Substitutions in a nanobody against a bacterial hydrolase

The target is a bacterial hydrolase, or possibly one domain of it: MPCPVCGYHTFEVLGAWDTCSVCGWNSDPVQETMPDDPTGGNGISLNEARGNYEMLGAISEAKLSEVDPNGTKKYPRSEQFRT

The binder starts as this nanobody, numbered sequentially along its chain: EVQLVESGGGLVQTGGSLRLSCTASGSISSFNGMGWYRQVPGTQYELVAGITNYGSTYYEDSVKGRFTISRDNAKNTLYLQMNSLKPEDTGMYYCAGGDPRRGRSSWGQGTQVTVSS

Here is the predicted structure of the unmutated complex.
């Protein structure tokens, strides 16, 4: 299943509270149905996380040291997230 | 590591009710959220309901108004009250939840729910 932030297929099940190893997004089904809602364990909205991923390579600066630096080589990416 | 065990499944008639419980081996208060998932063999998992650590809830459209998710952190237990059950609610029901510091969510082994017509 593609991560809704980075598009890499890091999830087996969406909305199951797993953390994406590529970008650090914790799959929160409430935030994923309300993409501008910052309320939740991620601390930022889905759309803010998407913008941060494009700038930083993770959902936040705090997550940069936690994500897998080789994660983009391990997983396919959904076509809609490709350049 | 927190282990999750589901219980409360069974065979009921259409229109009946069941209450599922998911008991954790340790504290669930650090979880960002928890949820219930169902699967009919040979199909993908379907998220049925979720609850965040802030108390916000998610329900799949087919269960809204019939199912209620709740959690009791003092008992380390997640509940799913299932009312007005239909044959299409039949499946294996799993609970899952995640602490964001651990990366991967914890999953139970499931409890069977069968709704007869």
């Amino acid at each position: 299943m593609p991560c809704p932030v980075c598009g890499y297929h890091t999830f087996e099940v969406l909305g199951a509270w797993d953390t994406c190893s590529v970008c650090g997004w914790n799959s929160d089904p409430v935030q994923e149905t309300m993409p501008d809602d910052p309320t939740g364990g991620n601390g930022i909205s889905l759309n803010e996380a998407r913008g941060n991923y494009e700038m930083l390579g993770a959902i936040s600066e705090a997550k940069l040291s936690e994500v897998d630096p080789n994660g983009t080589k391990k997983y396919p990416r959904s076509e809609q997230f490709r350049t | 590591e927190v282990q999750l065990v589901e219980s409360g499944g069974g065979l009921v008639q259409t229109g009946g009710s069941l209450r599922l419980s998911c008991t954790a081996s340790g504290s669930i208060s650090s979880f960002n959220g928890m949820g219930w998932y169902r699967q009919v063999p040979g199909t993908q998992y379907e998220l049925v309901a979720g609850i965040t650590n802030y108390g916000s809830t998610y329900y799949e459209d087919s269960v809204k108004g019939r199912f209620t998710i709740s959690r009791d952190n003092a008992k380390n237990t997640l509940y799913l009250q299932m009312n007005s059950l239909k044959p299409e609610d039949t499946g294996m029901y799993y609970c899952a939840g995640g602490d964001p510091r651990r990366g991967r969510s914890s999953w139970g082994q499931g409890t069977q729910v069968t709704v007869s017509s």

All structures and effects here are computed from models of the interface, not measured by experiment.

What do you predict for target engagement when the binder takes G33P, Y54K and G103R together? Probably much weaker engagement. In the starting design, Gly33 in CDR1 grazes target Trp17, Tyr54 in CDR2 rests on target Gly40, and Gly103 in CDR3 hydrogen-bonds to target Thr19, backbone to backbone. The variant cannot be placed reliably, and this step alone cannot tell us which substitution is responsible. The starting design remains the parent sequence.

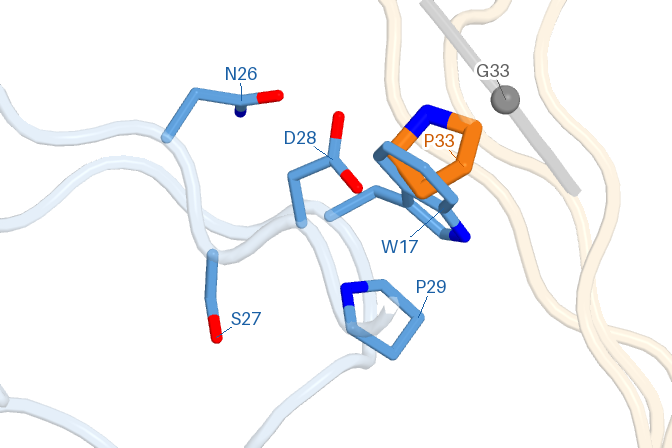
G33P, with the variant laid onto the earlier pose, shows the old residue in gray, the new in orange, and target Trp17, Asn26, Asp28 and Pro29 in blue. Dashes in these pictures mark polar contacts in a single prediction; the text follows the consensus of the predictions, so the two can differ.

Up, down or flat: where does S105L send binding? Far down, by prediction. Binder Ser105 in CDR3 hydrogen-bonds to target Asp18 and to the backbone of target Ala16. With leucine, no dependable pose emerges. A greasy, branched side chain offers no hydrogen bond, so it plausibly suits this polar spot poorly.

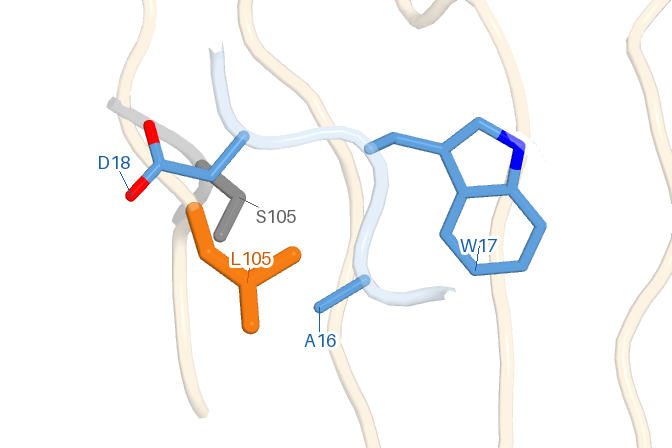
S105L is shown beside target Ala16, Trp17 and Asp18.

What is G98R likely to do to binding? It is predicted to diminish it sharply. Binder Gly98 in CDR3 only brushes target Trp17, yet arginine leaves the complex without a credible arrangement. A glycine with little contact may still matter because it leaves room for the target.

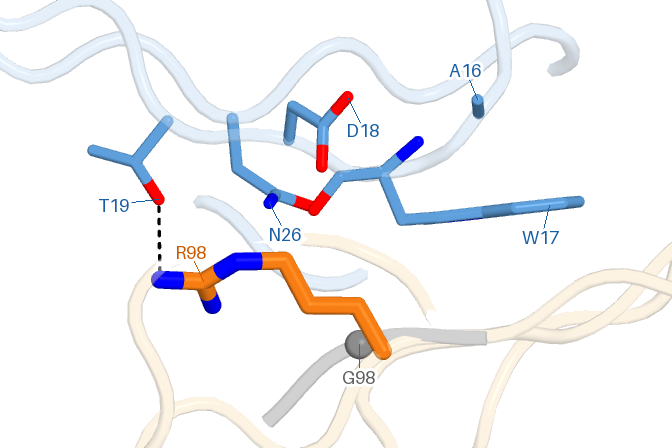
G98R appears with target Trp17, Asp18, Thr19 and Asn26.

True or false: combining Y54R, G98Q and S105G makes a weaker binder. True, and the predicted loss is large. The binder's former contacts, Tyr54 with target Gly40, Gly98 with target Trp17, and Ser105 with target Ala16 and Asp18, give way to an uncertain placement. Crowding at 98 or the missing hydroxyl at 105 could contribute, but neither is isolated here.

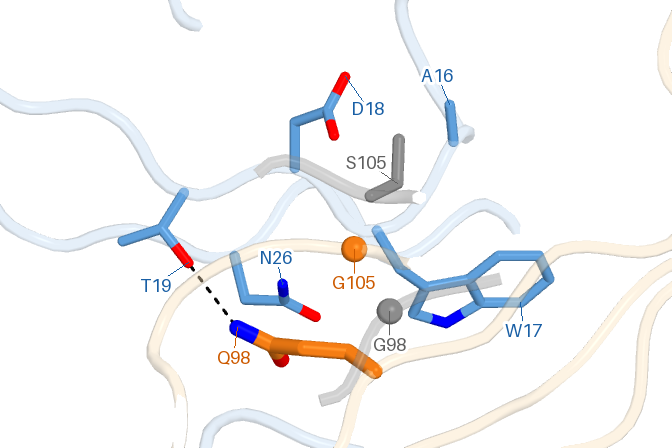
S105G and G98Q are drawn with target Ala16, Trp17 and Asp18.

Is binding preserved with G33T, Y54R and Y58G? No, modelled binding is reduced, and the nanobody sits differently. Binder Thr33 hydrogen-bonds to target Asp28 and leans on target Val30. However, Arg54 only skims target Thr39, and Gly58 trades the tyrosine's packing against target Pro29 and Thr33 for faint contact with Thr33 and Met34. The new contacts apparently fail to repay what is lost.

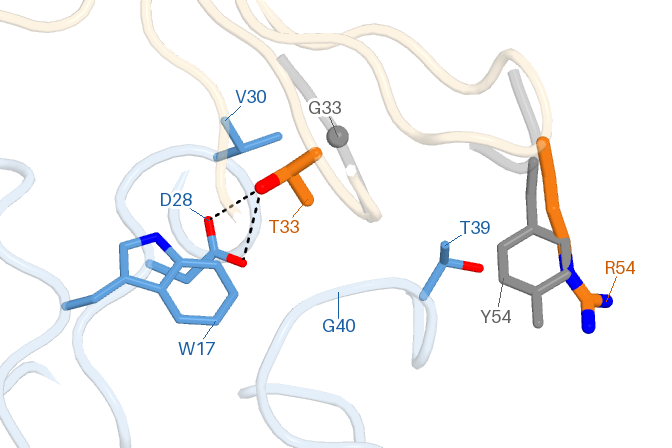
G33T and Y54R, with the old binder laid onto the new pose, appear with target Asp28, Val30, Thr39 and Gly40.

Predict the consequence of G103R alone for target engagement. Probably little change. Binder Arg103 keeps the glycine's backbone hydrogen bond to target Thr19, which needs no particular side chain, and adds no steady contact. The parent sequence is still the starting design.

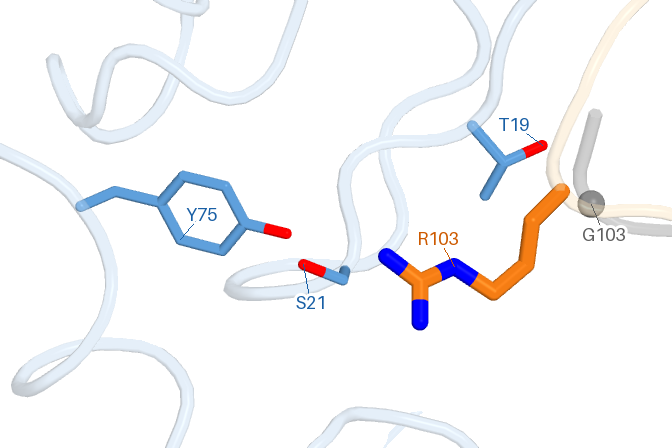
G103R is shown near target Thr19, Ser21 and Tyr75.

Does G33F move binding up, move it down or leave it flat? Computed binding goes steeply down. Where binder Gly33 lay lightly against target Trp17, phenylalanine yields no trustworthy pose. There may simply be no space for another aromatic ring.

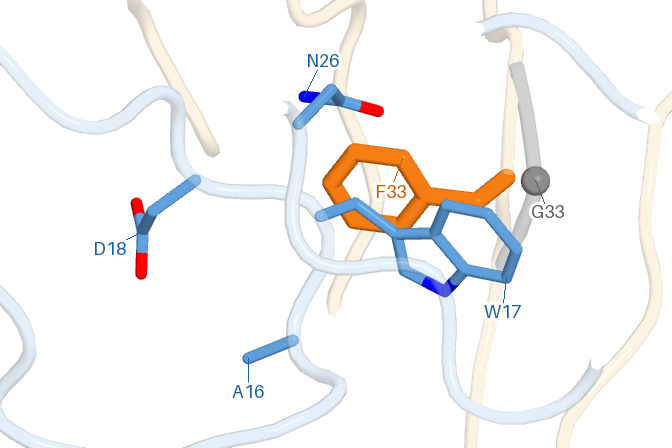
G33F, laid onto the earlier pose, is drawn with target Ala16, Trp17, Asp18 and Asn26.

What would you expect G33N to do to binding? It is expected to diminish it greatly. The light touch on target Trp17 again gives way to an unsettled complex. Asparagine is smaller than phenylalanine and polar, so the difficulty at binder position 33 seems to extend beyond large, oily groups.

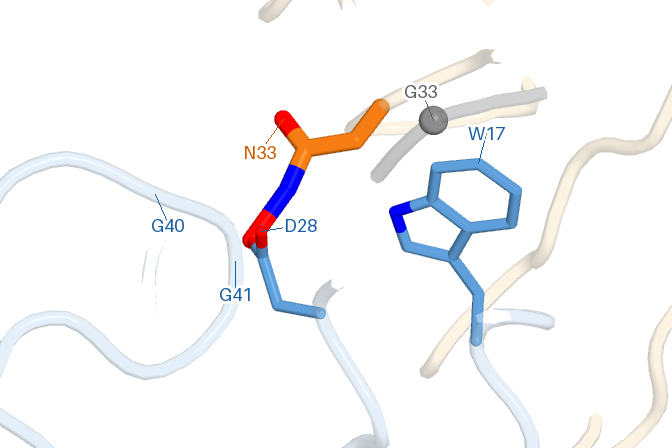
G33N appears beside target Trp17, Asp28, Gly40 and Gly41.

True or false: G33P by itself weakens binding. True, and severely so in the prediction. No reliable pose survives, so this substitution would suffice to explain the first step. Proline restricts the backbone as well as adding bulk. Since every replacement tried for binder Gly33 comes with a lost or altered pose, glycine's smallness or flexibility probably matters beside target Trp17.

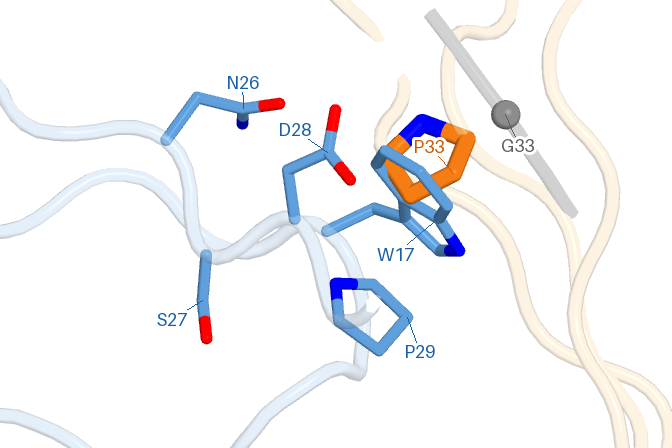
G33P, laid onto the earlier pose, is shown with target Trp17 and Asn26 through Pro29.

Is binding preserved in the S56G variant? Preserved and improved, according to the model. Binder Ser56 in CDR2 packed against target Val30, whereas glycine hardly reaches it, and binder Asn32 also loses its packing on target Gly41. These losses do not explain the gain, although glycine might let the loop settle more comfortably. S56G joins the parent sequence.

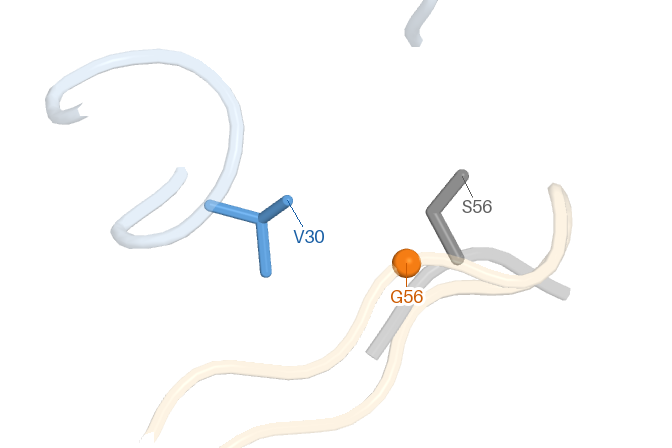
S56G is drawn next to target Val30.

What consequence do you foresee for engagement with G56K? Probably weaker engagement. Binder Lys56 restores packing against target Val30 and forms a salt bridge with target Asp37, so the contacts alone would suggest a gain. Perhaps confining a long, charged side chain and stripping away its water costs more than the bridge returns. Gly56 stays.

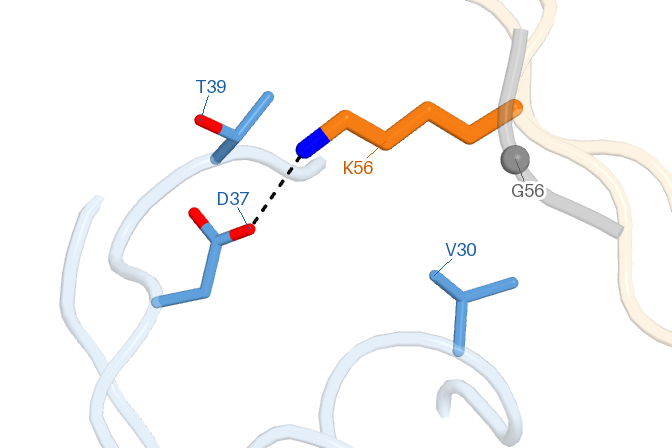
G56K appears with target Val30, Asp37 and Thr39.

Answer with up, down or flat: how does T52W affect binding? Down, by a wide predicted margin. Binder Thr52 in CDR2 sits against target Val30, and with tryptophan the nanobody finds no convincing placement. A compact side chain already reaches the valine, so the large ring system probably overfills the space.

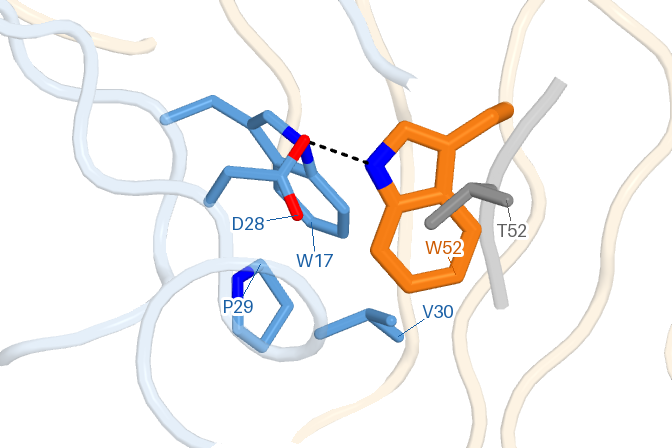
T52W is shown among target Trp17, Asp28, Pro29 and Val30.

What is G103R likely to do now that the parent sequence carries S56G? It is predicted to enhance binding. Binder Arg103 retains the backbone hydrogen bond to target Thr19 and now also packs against Thr19 and Ser21, while binder Tyr37 loses its packing on target Gly15. The added packing may explain why a previously neutral substitution helps in this background. G103R is carried forward.

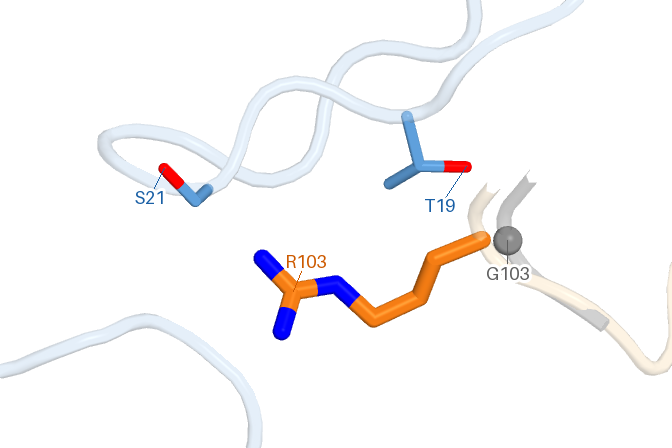
G103R is drawn with target Thr19 and Ser21.

True or false: G56Y makes a stronger binder. False, it is predicted to become far weaker. Binder Tyr56 lies against target Thr39, where glycine only grazed Val30. Its neighbour Tyr54, which in the parent sequence now hydrogen-bonds to target Asp28 and packs against Val30, loses those interactions. Binder Asn32 regains contact with target Asn26 and Gly41, apparently too little to compensate. Bulk at 56 may dislodge the more useful tyrosine.

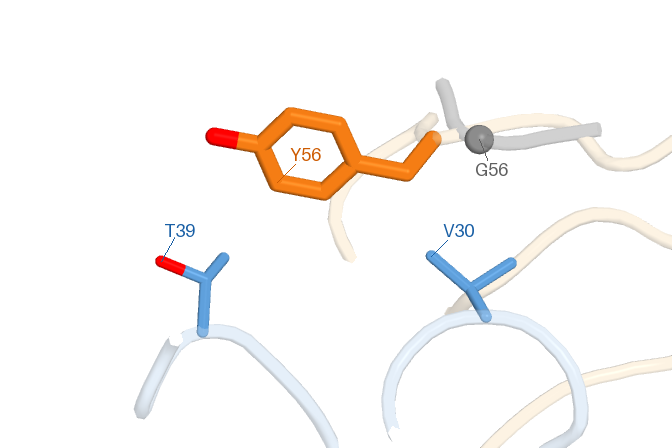
G56Y appears beside target Val30 and Thr39.

Does binding hold up under I51L, Y54M and G56I together? No, computed binding is greatly reduced. Binder Leu51 brushes target Trp17 just as isoleucine did, Ile56 meets target Val30 and Thr39, and Asn32 gains contact with target Trp17, Asn26 and Gly41. But Met54 keeps only target Thr39, giving up the tyrosine's hold on Asp28, Val30 and Gly40. That loss is a reasonable suspect, though this step cannot separate the substitutions.

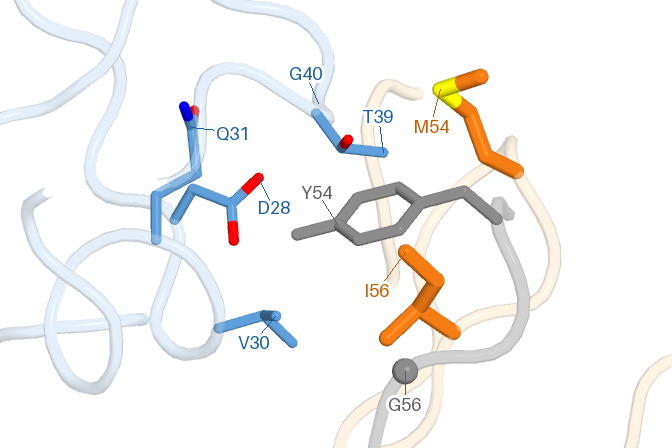
Y54M and G56I are shown with target Asp28, Val30, Thr39 and Gly40.

Predict what Y54L alone means for engagement. Probably far weaker engagement. Binder Leu54 likewise touches only target Thr39. Elsewhere, binder Asn32 and Arg102 gain hydrogen bonds to target Asn26 and Thr19 respectively, and binder Tyr37 slips off target Val13. Hydrophobicity alone seems insufficient at 54: tyrosine supplies both a broad ring for packing and a hydroxyl suited to target Asp28.

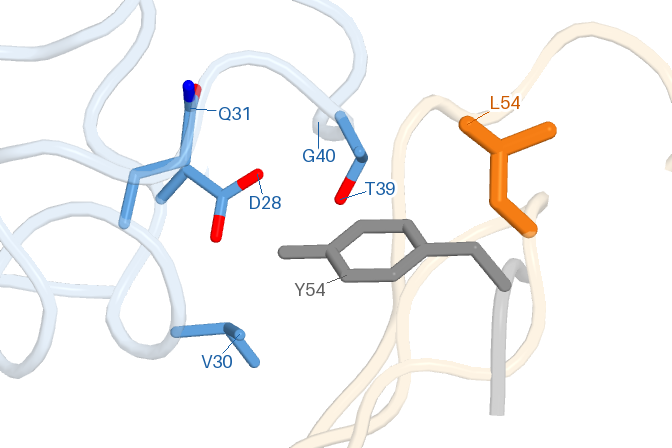
Y54L is drawn among target Asp28, Val30, Thr39 and Gly40.

Up, down or flat for Y58I, P100S and S105N together? Predicted binding goes up. Binder Ile58 exchanges the tyrosine's contact with target Thr33 for packing on Pro29 and Val30, a natural match for an aliphatic side chain. Binder Pro100 had no steady contact, but Ser100 nestles against target Asn26 and Gly41, hydrogen-bonds to the Gly41 backbone, and bonds through its own backbone to target Lys63. Binder Asn105 keeps the backbone-mediated bonds with target Ala16 and Asp18, while packing replaces serine's other bond to Asp18.

The surrounding contacts shift too. Binder Asp99 gains a backbone hydrogen bond to target Asn26, Arg104 forms a salt bridge with target Asp18, and Tyr37 again packs against target Gly15. Binder Arg103 loses its bond to target Thr19 and its packing on Ser21. Removing proline may free CDR3 to rearrange, but no single substitution can take the credit. All three enter the parent sequence.

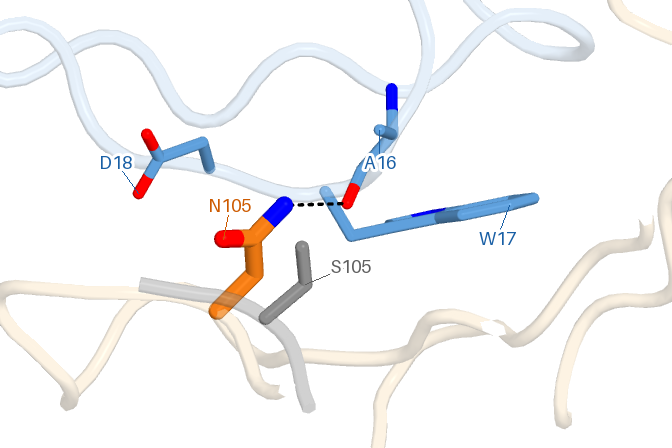
S105N appears with target Ala16, Trp17 and Asp18.

What is G50F likely to do to binding? It is expected to diminish it drastically. Binder Gly50 in CDR2 lies just within reach of target Trp17, and phenylalanine leaves no well-defined complex. As at positions 33 and 98, a side chain probably takes up room that the target needs.

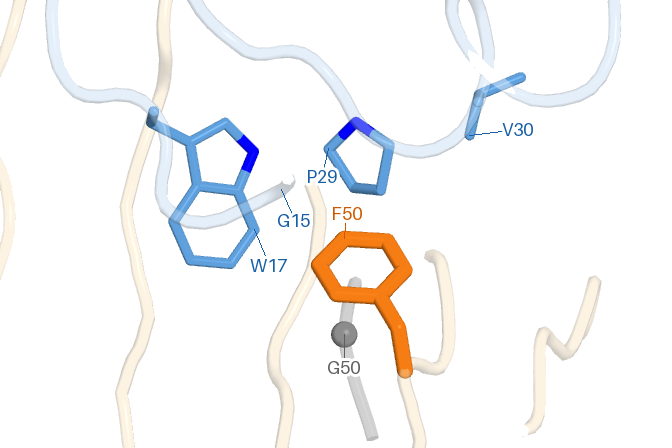
G50F is shown near target Gly15, Trp17, Pro29 and Val30.

The best design overall carries S56G, Y58I, P100S, G103R and S105N, has a confidently modelled interface, and is predicted to bind far better than the start: EVQLVESGGGLVQTGGSLRLSCTASGSISSFNGMGWYRQVPGTQYELVAGITNYGGTIYEDSVKGRFTISRDNAKNTLYLQMNSLKPEDTGMYYCAGGDSRRRRNSWGQGTQVTVSS

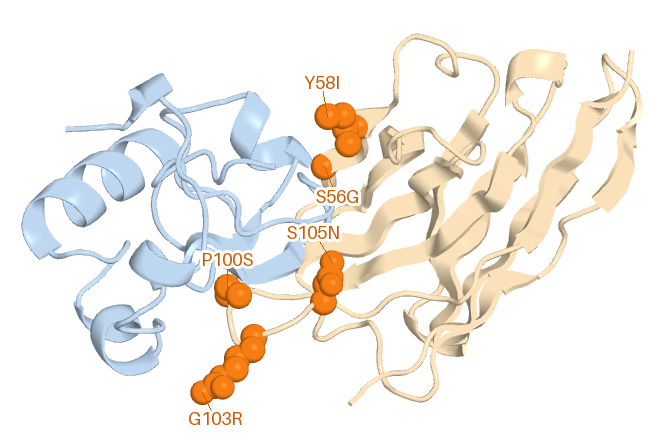
The whole final complex shows the target in pale blue and the binder in pale orange, with side chains that differ from the start as orange spheres.

What, then, does this target want from a binder? The predictions favor open space around target Trp17, with glycine at binder positions 33, 50 and 98. In CDR2 they favor compact Thr52 against target Val30, Tyr54 with its ring and its hydrogen bond to target Asp28, and glycine at 56. Ile58 fits against target Pro29 and Val30, although it was tried only alongside Ser100 and Asn105.

In CDR3 they favor small polar residues at 100 and 105, within a network reaching target Ala16, Asp18, Thr19, Asn26 and Gly41, with binder Arg104 supplying the salt bridge. Arg103 helps in one background but has no steady contact in the final model. The binder's framework residues Tyr37, Tyr45 and Trp107 cover target Val13, and its Leu47 meets target Pro29, though none was varied. The predictions argue against filling the space beside Trp17, adding bulk at 52 or 56, replacing Tyr54, or putting leucine at 105, and against assuming that a new contact must mean a better design.